Substitutions in a minibinder against PqqD

The target is coenzyme PQQ synthesis protein D (PqqD) from Clostridia, possibly a single domain of it.

Target sequence: MKYTILPGIVRTEVCGETMLVACGSARGKAPYARMLNETAAFLWKQLELGRDEAAIIAALTEEYGIDEQTARAAYSSFAQKLKESGYLLEE

Starting minibinder: SDEEKKKILKKYIEKLLISSIKDMLKLKKNNNKKGNKKSIKRFVSLLVELYDEIIAKRSNEEFQEELKKLLKKLPESEKKEFVKLLKKYFGEI

Predicted starting complex, target first:
Amino acid sequence: MKYTILPGIVRTEVCGETMLVACGSARGKAPYARMLNETAAFLWKQLELGRDEAAIIAALTEEYGIDEQTARAAYSSFAQKLKESGYLLEE
Amino acid sequence: SDEEKKKILKKYIEKLLISSIKDMLKLKKNNNKKGNKKSIKRFVSLLVELYDEIIAKRSNEEFQEELKKLLKKLPESEKKEFVKLLKKYFGEI
Repeated sequence: MKYTILPGIVRTEVCGETMLVACGSARGKAPYARMLNETAAFLWKQLELGRDEAAIIAALTEEYGIDEQTARAAYSSFAQKLKESGYLLEE
Repeated sequence: SDEEKKKILKKYIEKLLISSIKDMLKLKKNNNKKGNKKSIKRFVSLLVELYDEIIAKRSNEEFQEELKKLLKKLPESEKKEFVKLLKKYFGEI
């Protein structure tokens, strides 16, 4: 399963917090803005790099020292929430 | 010149962006929820305008750095309250 970022979504840092903003073509397709916690911001950056599921899971295990099963659950939860909100497109 | 006009416009947008944050905090203190919603939407609109002004000539990394410098001018207490409002109105994932 591979997800891509909706065109026009901009990631920005506001006062040390990560915020997604719907710009350009994303206006009207996704909510105005959404805050991301630290783990969600890390995962969003992996998607910006164009990484697939296997690579993202590997990045999680390396960054946080967690096992693969825990990383898969974290990524699945993140992806489901952002797809449901309109920020991610499923290929 | 066009460069001078764009520099003036950028500074004006930056002033409005800071003002929108200050207005938002004032409206929160006065428990004005309707005004707060309007002010938060204005902040996002101004942020998009600033992004467009910067990215037209520069990179996303330069936009992030300019925004960081601009917001650094706010007292830490105002930054914390502003973040709380952003999370309240936009949600956090």

Every structure and every effect on binding described here comes from computation, not from experiment.

1. The first variant combines V48I and G91E, and its predicted binding is essentially unchanged. In the binder's second helix, the larger I48 keeps the contact with target C23 and also reaches V21. In the C-terminal tail, E91 retains glycine's backbone hydrogen bond to target M35 and adds a salt bridge to R34. Binder F90, however, loses its backbone hydrogen bond to R34, so gains and losses may cancel. The starting design remains the incumbent, the best design so far and the basis for the next variant.

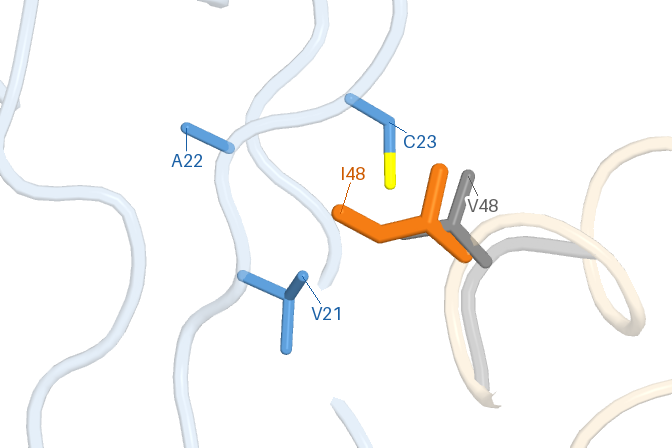
V48I beside target V21, A22 and C23, with the old side chain in gray, the new one in orange and the target's residues in blue. In every panel, a dashed line is a polar contact in that particular model; only those that persist from model to model count as bonds in the text.

2. With S45I, D52E and A56P, the modelled interface improves. On the second helix, D52 has no stable contact, whereas E52, longer by one methylene group, forms a salt bridge with target R27 and a hydrogen bond to the backbone of G24. Neither position 45 nor loop position 56 touches the target steadily before or after. The glutamate's reach is the likeliest explanation, although it is not tested alone. This variant becomes the incumbent.

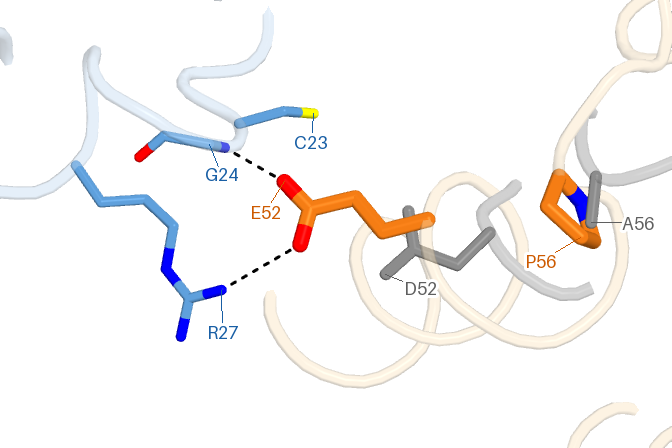
D52E and A56P, shown with target C23, G24 and R27.

3. The pair L16E and V83T is computed to be favorable. Position 16, in the first helix, has no steady target contact in either form. In the fourth helix, T83 lies against target E17 as valine did, and its hydroxyl may suit that charged neighbor better. Binder F43 and F90 also gain contact with target M19, but the cause of the improvement is uncertain. Both substitutions are carried forward.

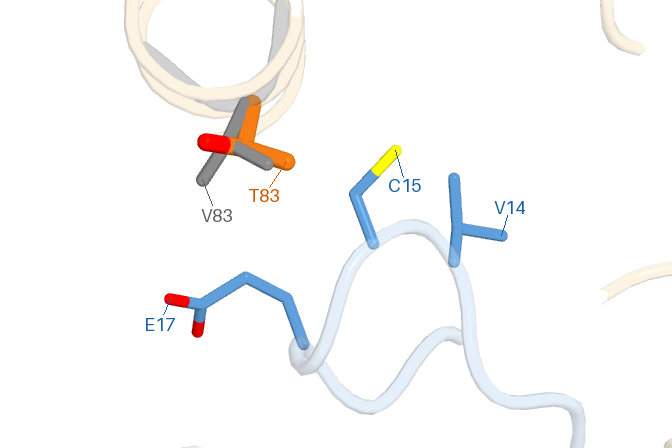
V83T with target V14, C15 and E17.

4. Together, F63L, L71I and L86V are predicted to be very harmful. The variant has no reliable docked arrangement, so only the old contacts can be read. In the third helix, F63 grazes target T12 and L71 rests on V14 and C15; in the fourth, L86 meets M19 and M35. Isoleucine and valine branch close to the backbone and favor helices less than leucine does, so hydrophobicity alone may not preserve the fit. The incumbent stays.

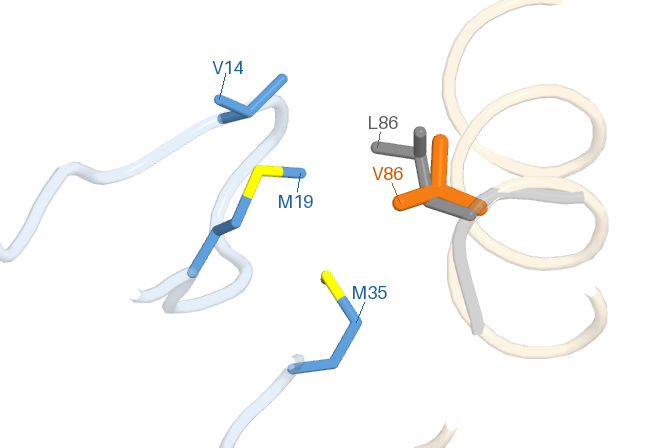
L86V with target V14, M19 and M35.

5. A variant carrying L71E, L86G and F90E is far inferior by the score. Again the binder cannot be placed with confidence. Glutamates replace nonpolar side chains that covered target V14 and C15 (binder L71) and M19 and A33 (binder F90), while glycine removes the side chain at 86 and tends to loosen a helix. Stripping so much hydrophobic surface plausibly undoes the interface. The variant is discarded.

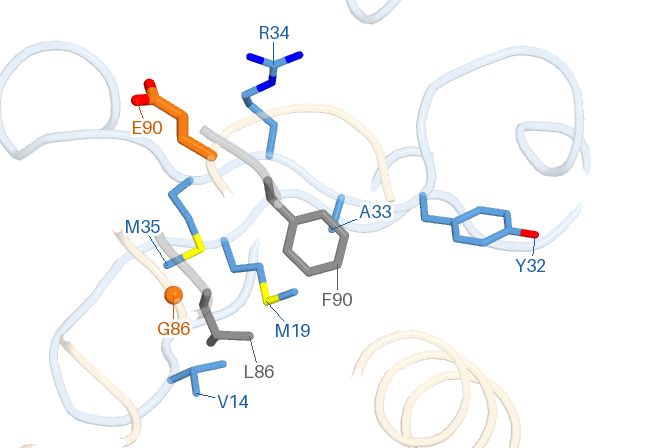
F90E and L86G, laid onto the earlier design's pose, with target V14, M19, Y32, A33, R34 and M35.

6. The set N36T, K41I, V48A and I93V is expected to help. In the second helix, position 36 stays clear of the target, I41 takes over lysine's contact with target Y32, and binder I45 now joins it there. A48 only brushes the region around target C23. At the C-terminus, V93 keeps the backbone hydrogen bonds to target M35 and N37 and the packing with R34, K81 and L82, while adding L36 and A40. A snugger terminal fit and better nonpolar cover of Y32 could each contribute. The whole set enters the incumbent.

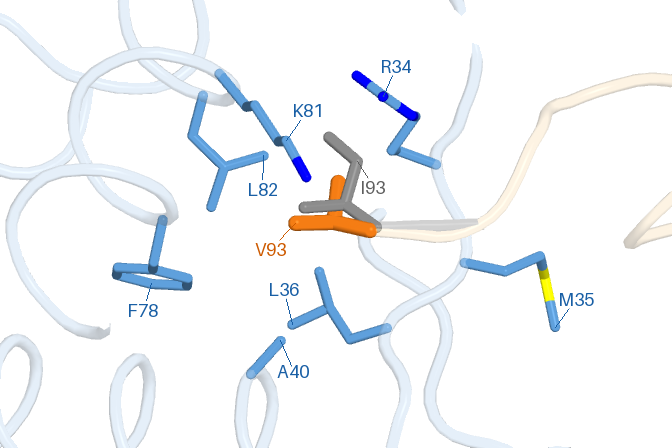
I93V among target R34, M35, L36, A40, F78, K81 and L82.

7. Introducing L17I and K79Q is predicted to be harmless, though no gain. Binder position 17, in the first helix, makes no lasting contact either way. In the fourth helix, Q79 leans on target C15 just as lysine does, which suggests that this contact needs no positive charge. The incumbent is retained.

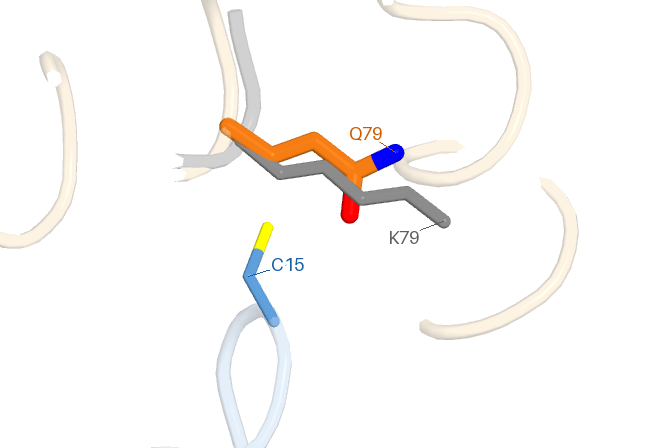
K79Q next to target C15.

8. Under Y51F, E52Q, G91S and E92R, the modelled interface deteriorates sharply. Binder F51 preserves tyrosine's packing on target V10 and C23, but neutral Q52 loses the links to R27 and G24. In the tail, S91 lacks the backbone hydrogen bond to target M35. R92 turns a like-charge encounter with target E17 into a salt bridge, yet gives up packing on L36 and N37. The new charge pair apparently cannot offset these losses, and nothing is kept.

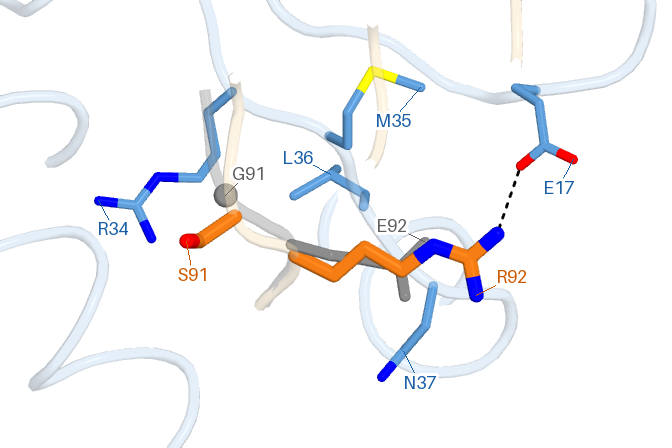
E92R and G91S with target E17, R34, M35, L36 and N37.

9. D2T, I13L and K79Q leave the variant about level with the incumbent by the score. Positions 2 and 13 belong to the first helix and have no steady target contacts, and Q79 again keeps the contact with target C15. An unaltered interface fits the result, and the incumbent stands.

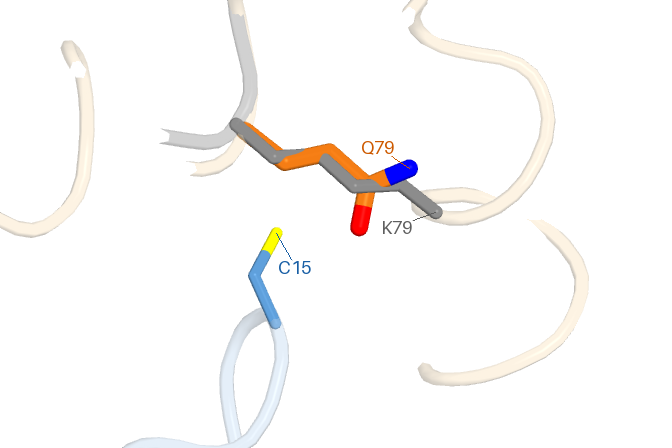
The K79Q substitution and target C15.

10. Combining F43H with E52D is expected to hurt greatly. The more polar H43, in the second helix, loses phenylalanine's contact with target M19. D52 here keeps both the R27 salt bridge and the G24 hydrogen bond, but binder L71 and F82 lose target C15, and binder Q64 loses its hydrogen bond to the backbone of E13. The shorter acid may pull the binder out of position, or histidine may disturb its packing; the pair cannot separate these explanations. Neither is adopted.

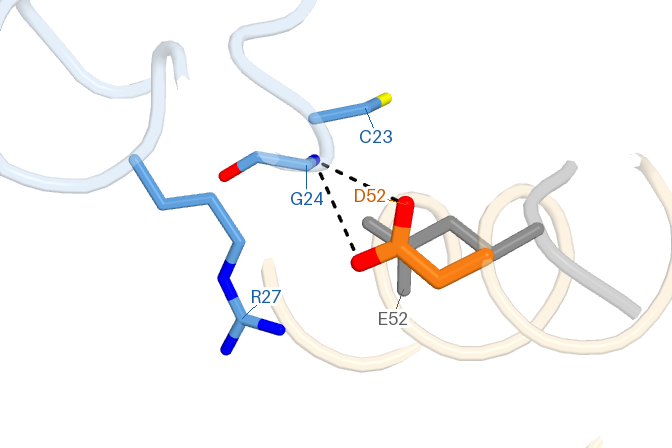
E52D with target C23, G24 and R27.

11. F43L with E52Q is computed to be strongly unfavorable. Leucine is hydrophobic but, like histidine, makes no steady contact with target M19. Q52 lies against target C23 and G24 without the salt bridge or hydrogen bond, and binder V93 loses target A40. Losing the acid, the aromatic ring or both could account for the decline. The incumbent is unchanged.

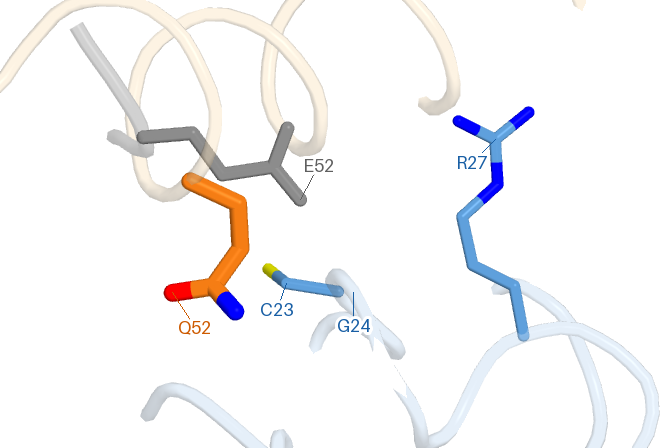
E52Q with target C23, G24 and R27.

12. The variant with L47Y, E52R, F63M and G91A scores as markedly inferior. Where L47 in the second helix barely reaches the target, Y47 packs against target T12 and V21 and hydrogen-bonds to T12, while M63 loses its light touch on T12. R52, now sharing the charge of target R27, abandons it for V10, although binder E49 picks up a salt bridge to R27. A91 makes a backbone hydrogen bond to target R34 in place of M35. The new contacts seem not to replace the old arrangement, and the variant is set aside.

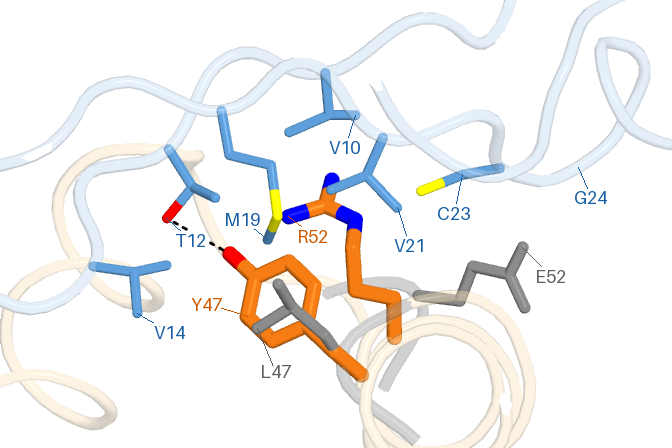
L47Y and E52R with target V10, T12, V14, M19, V21, C23 and G24.

13. With Y51N, L86V, F90L and E92D, predicted binding deteriorates severely. Each side chain shrinks. N51 still meets target V10 and C23, but V86 scarcely reaches M19 and M35, L90 trades M19 and A33 for M35, and D92 loses L36 and N37. Thinner packing over the target's strands is a reasonable explanation. The incumbent holds.

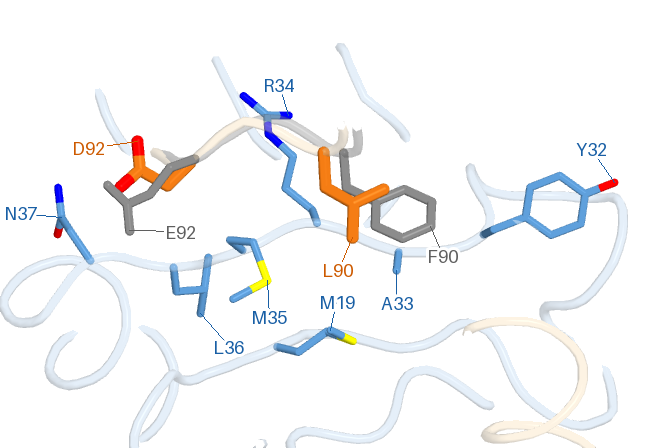
E92D and F90L with target M19, Y32, A33, R34, M35, L36 and N37.

14. L71R and G91V are expected to hurt badly. No trustworthy complex emerges. Arginine puts a charge where leucine covered target V14 and C15, and valine restricts the tail backbone where it bonded to M35. Either could be responsible, so glycine and leucine both stay.

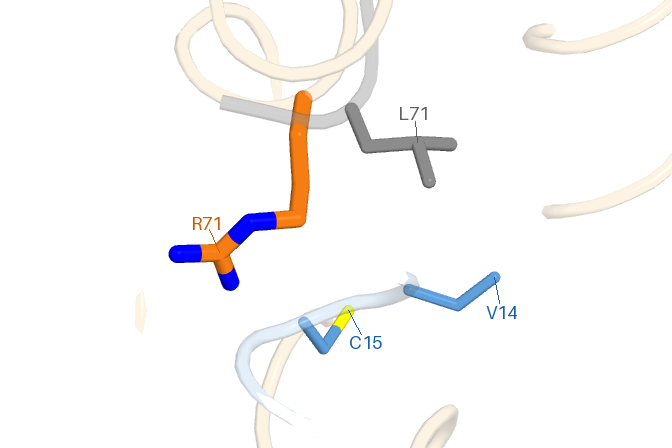
L71R with target V14 and C15.

15. The combination K10E, I55V and K79Q is computed to be neutral. Positions 10 and 55, in the first and second helices, have no stable target contacts, and Q79 still meets target C15. Binder F43 and F90 both lose target M19 without an evident penalty, a warning against attributing other declines to that contact alone. The incumbent is kept.

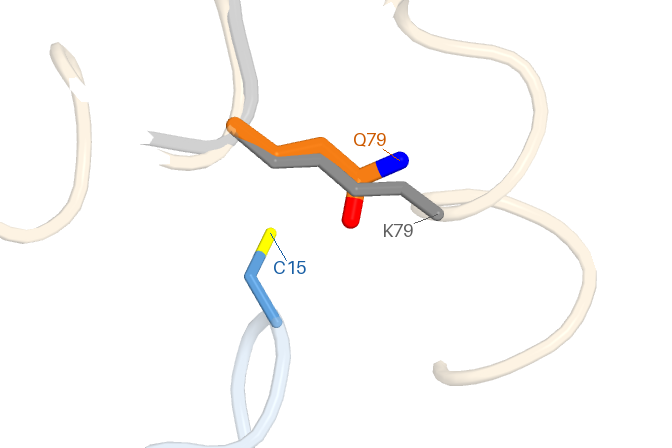
K79Q alongside target C15.

16. E52Y, K87L and G91W are predicted to be highly harmful. Y52 rests on target C23 but loses the bonds to R27 and G24. In the fourth helix, L87 retains target M35 while giving up lysine's salt bridge to E17. W91 preserves the backbone hydrogen bond to M35. The loss of charge pairing is a plausible cause, though tryptophan's bulk may also matter. The variant is rejected.

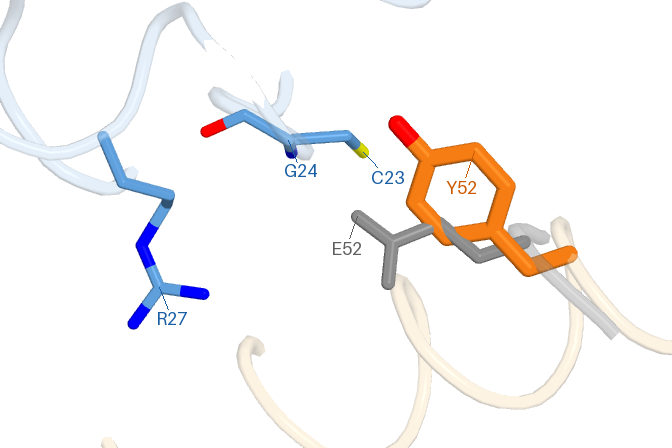
E52Y with target C23, G24 and R27.

The best design is variant 6, which is far superior to the start by the score and has a confidently predicted interface. It carries L16E, N36T, K41I, S45I, V48A, D52E, A56P, V83T and I93V.

Final minibinder: SDEEKKKILKKYIEKELISSIKDMLKLKKNNNKKGTKKSIIRFVILLAELYEEIIPKRSNEEFQEELKKLLKKLPESEKKEFTKLLKKYFGEV

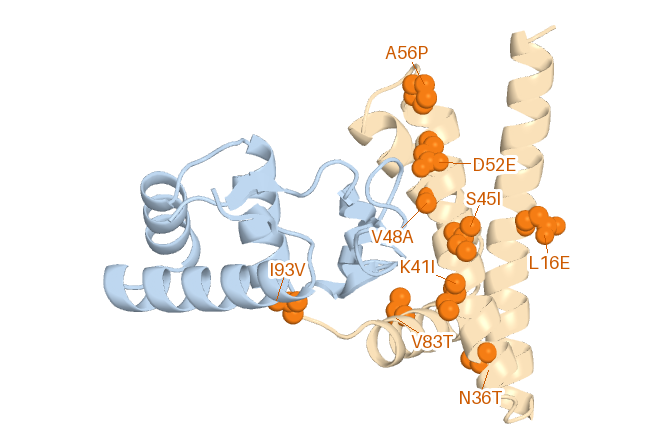
The final complex, with the target in pale blue, the binder in pale orange and the side chains that differ from the start as orange spheres.

Against this target, the predictions favor a broad nonpolar contact edged by polar bonds, although substitutions made in groups leave each position's share uncertain. Binder L71 and F82 cover target V14 and C15, L86 and F90 cover M19, M35 and A33, and aromatic F43 lies by M19. Nonpolar I41, V44 and I45 surround target Y32, and Y51 meets V10 and C23. At the edges, the models favor glutamate at 52 for target R27 and G24, lysine at 87 for E17, and Q64 bonded to the backbone of R11 and E13. The tail does well with its backbone paired to target M35 and N37, glycine at 91 (glutamate appears tolerated), glutamate at 92 and a compact valine at 93.

Position 79 and the tested sites in the first helix offer latitude. The predictions argue against charging or reshaping L71, shrinking L86 or F90, replacing F43 or E52, and giving up the tail's backbone pairing for an extra side-chain contact.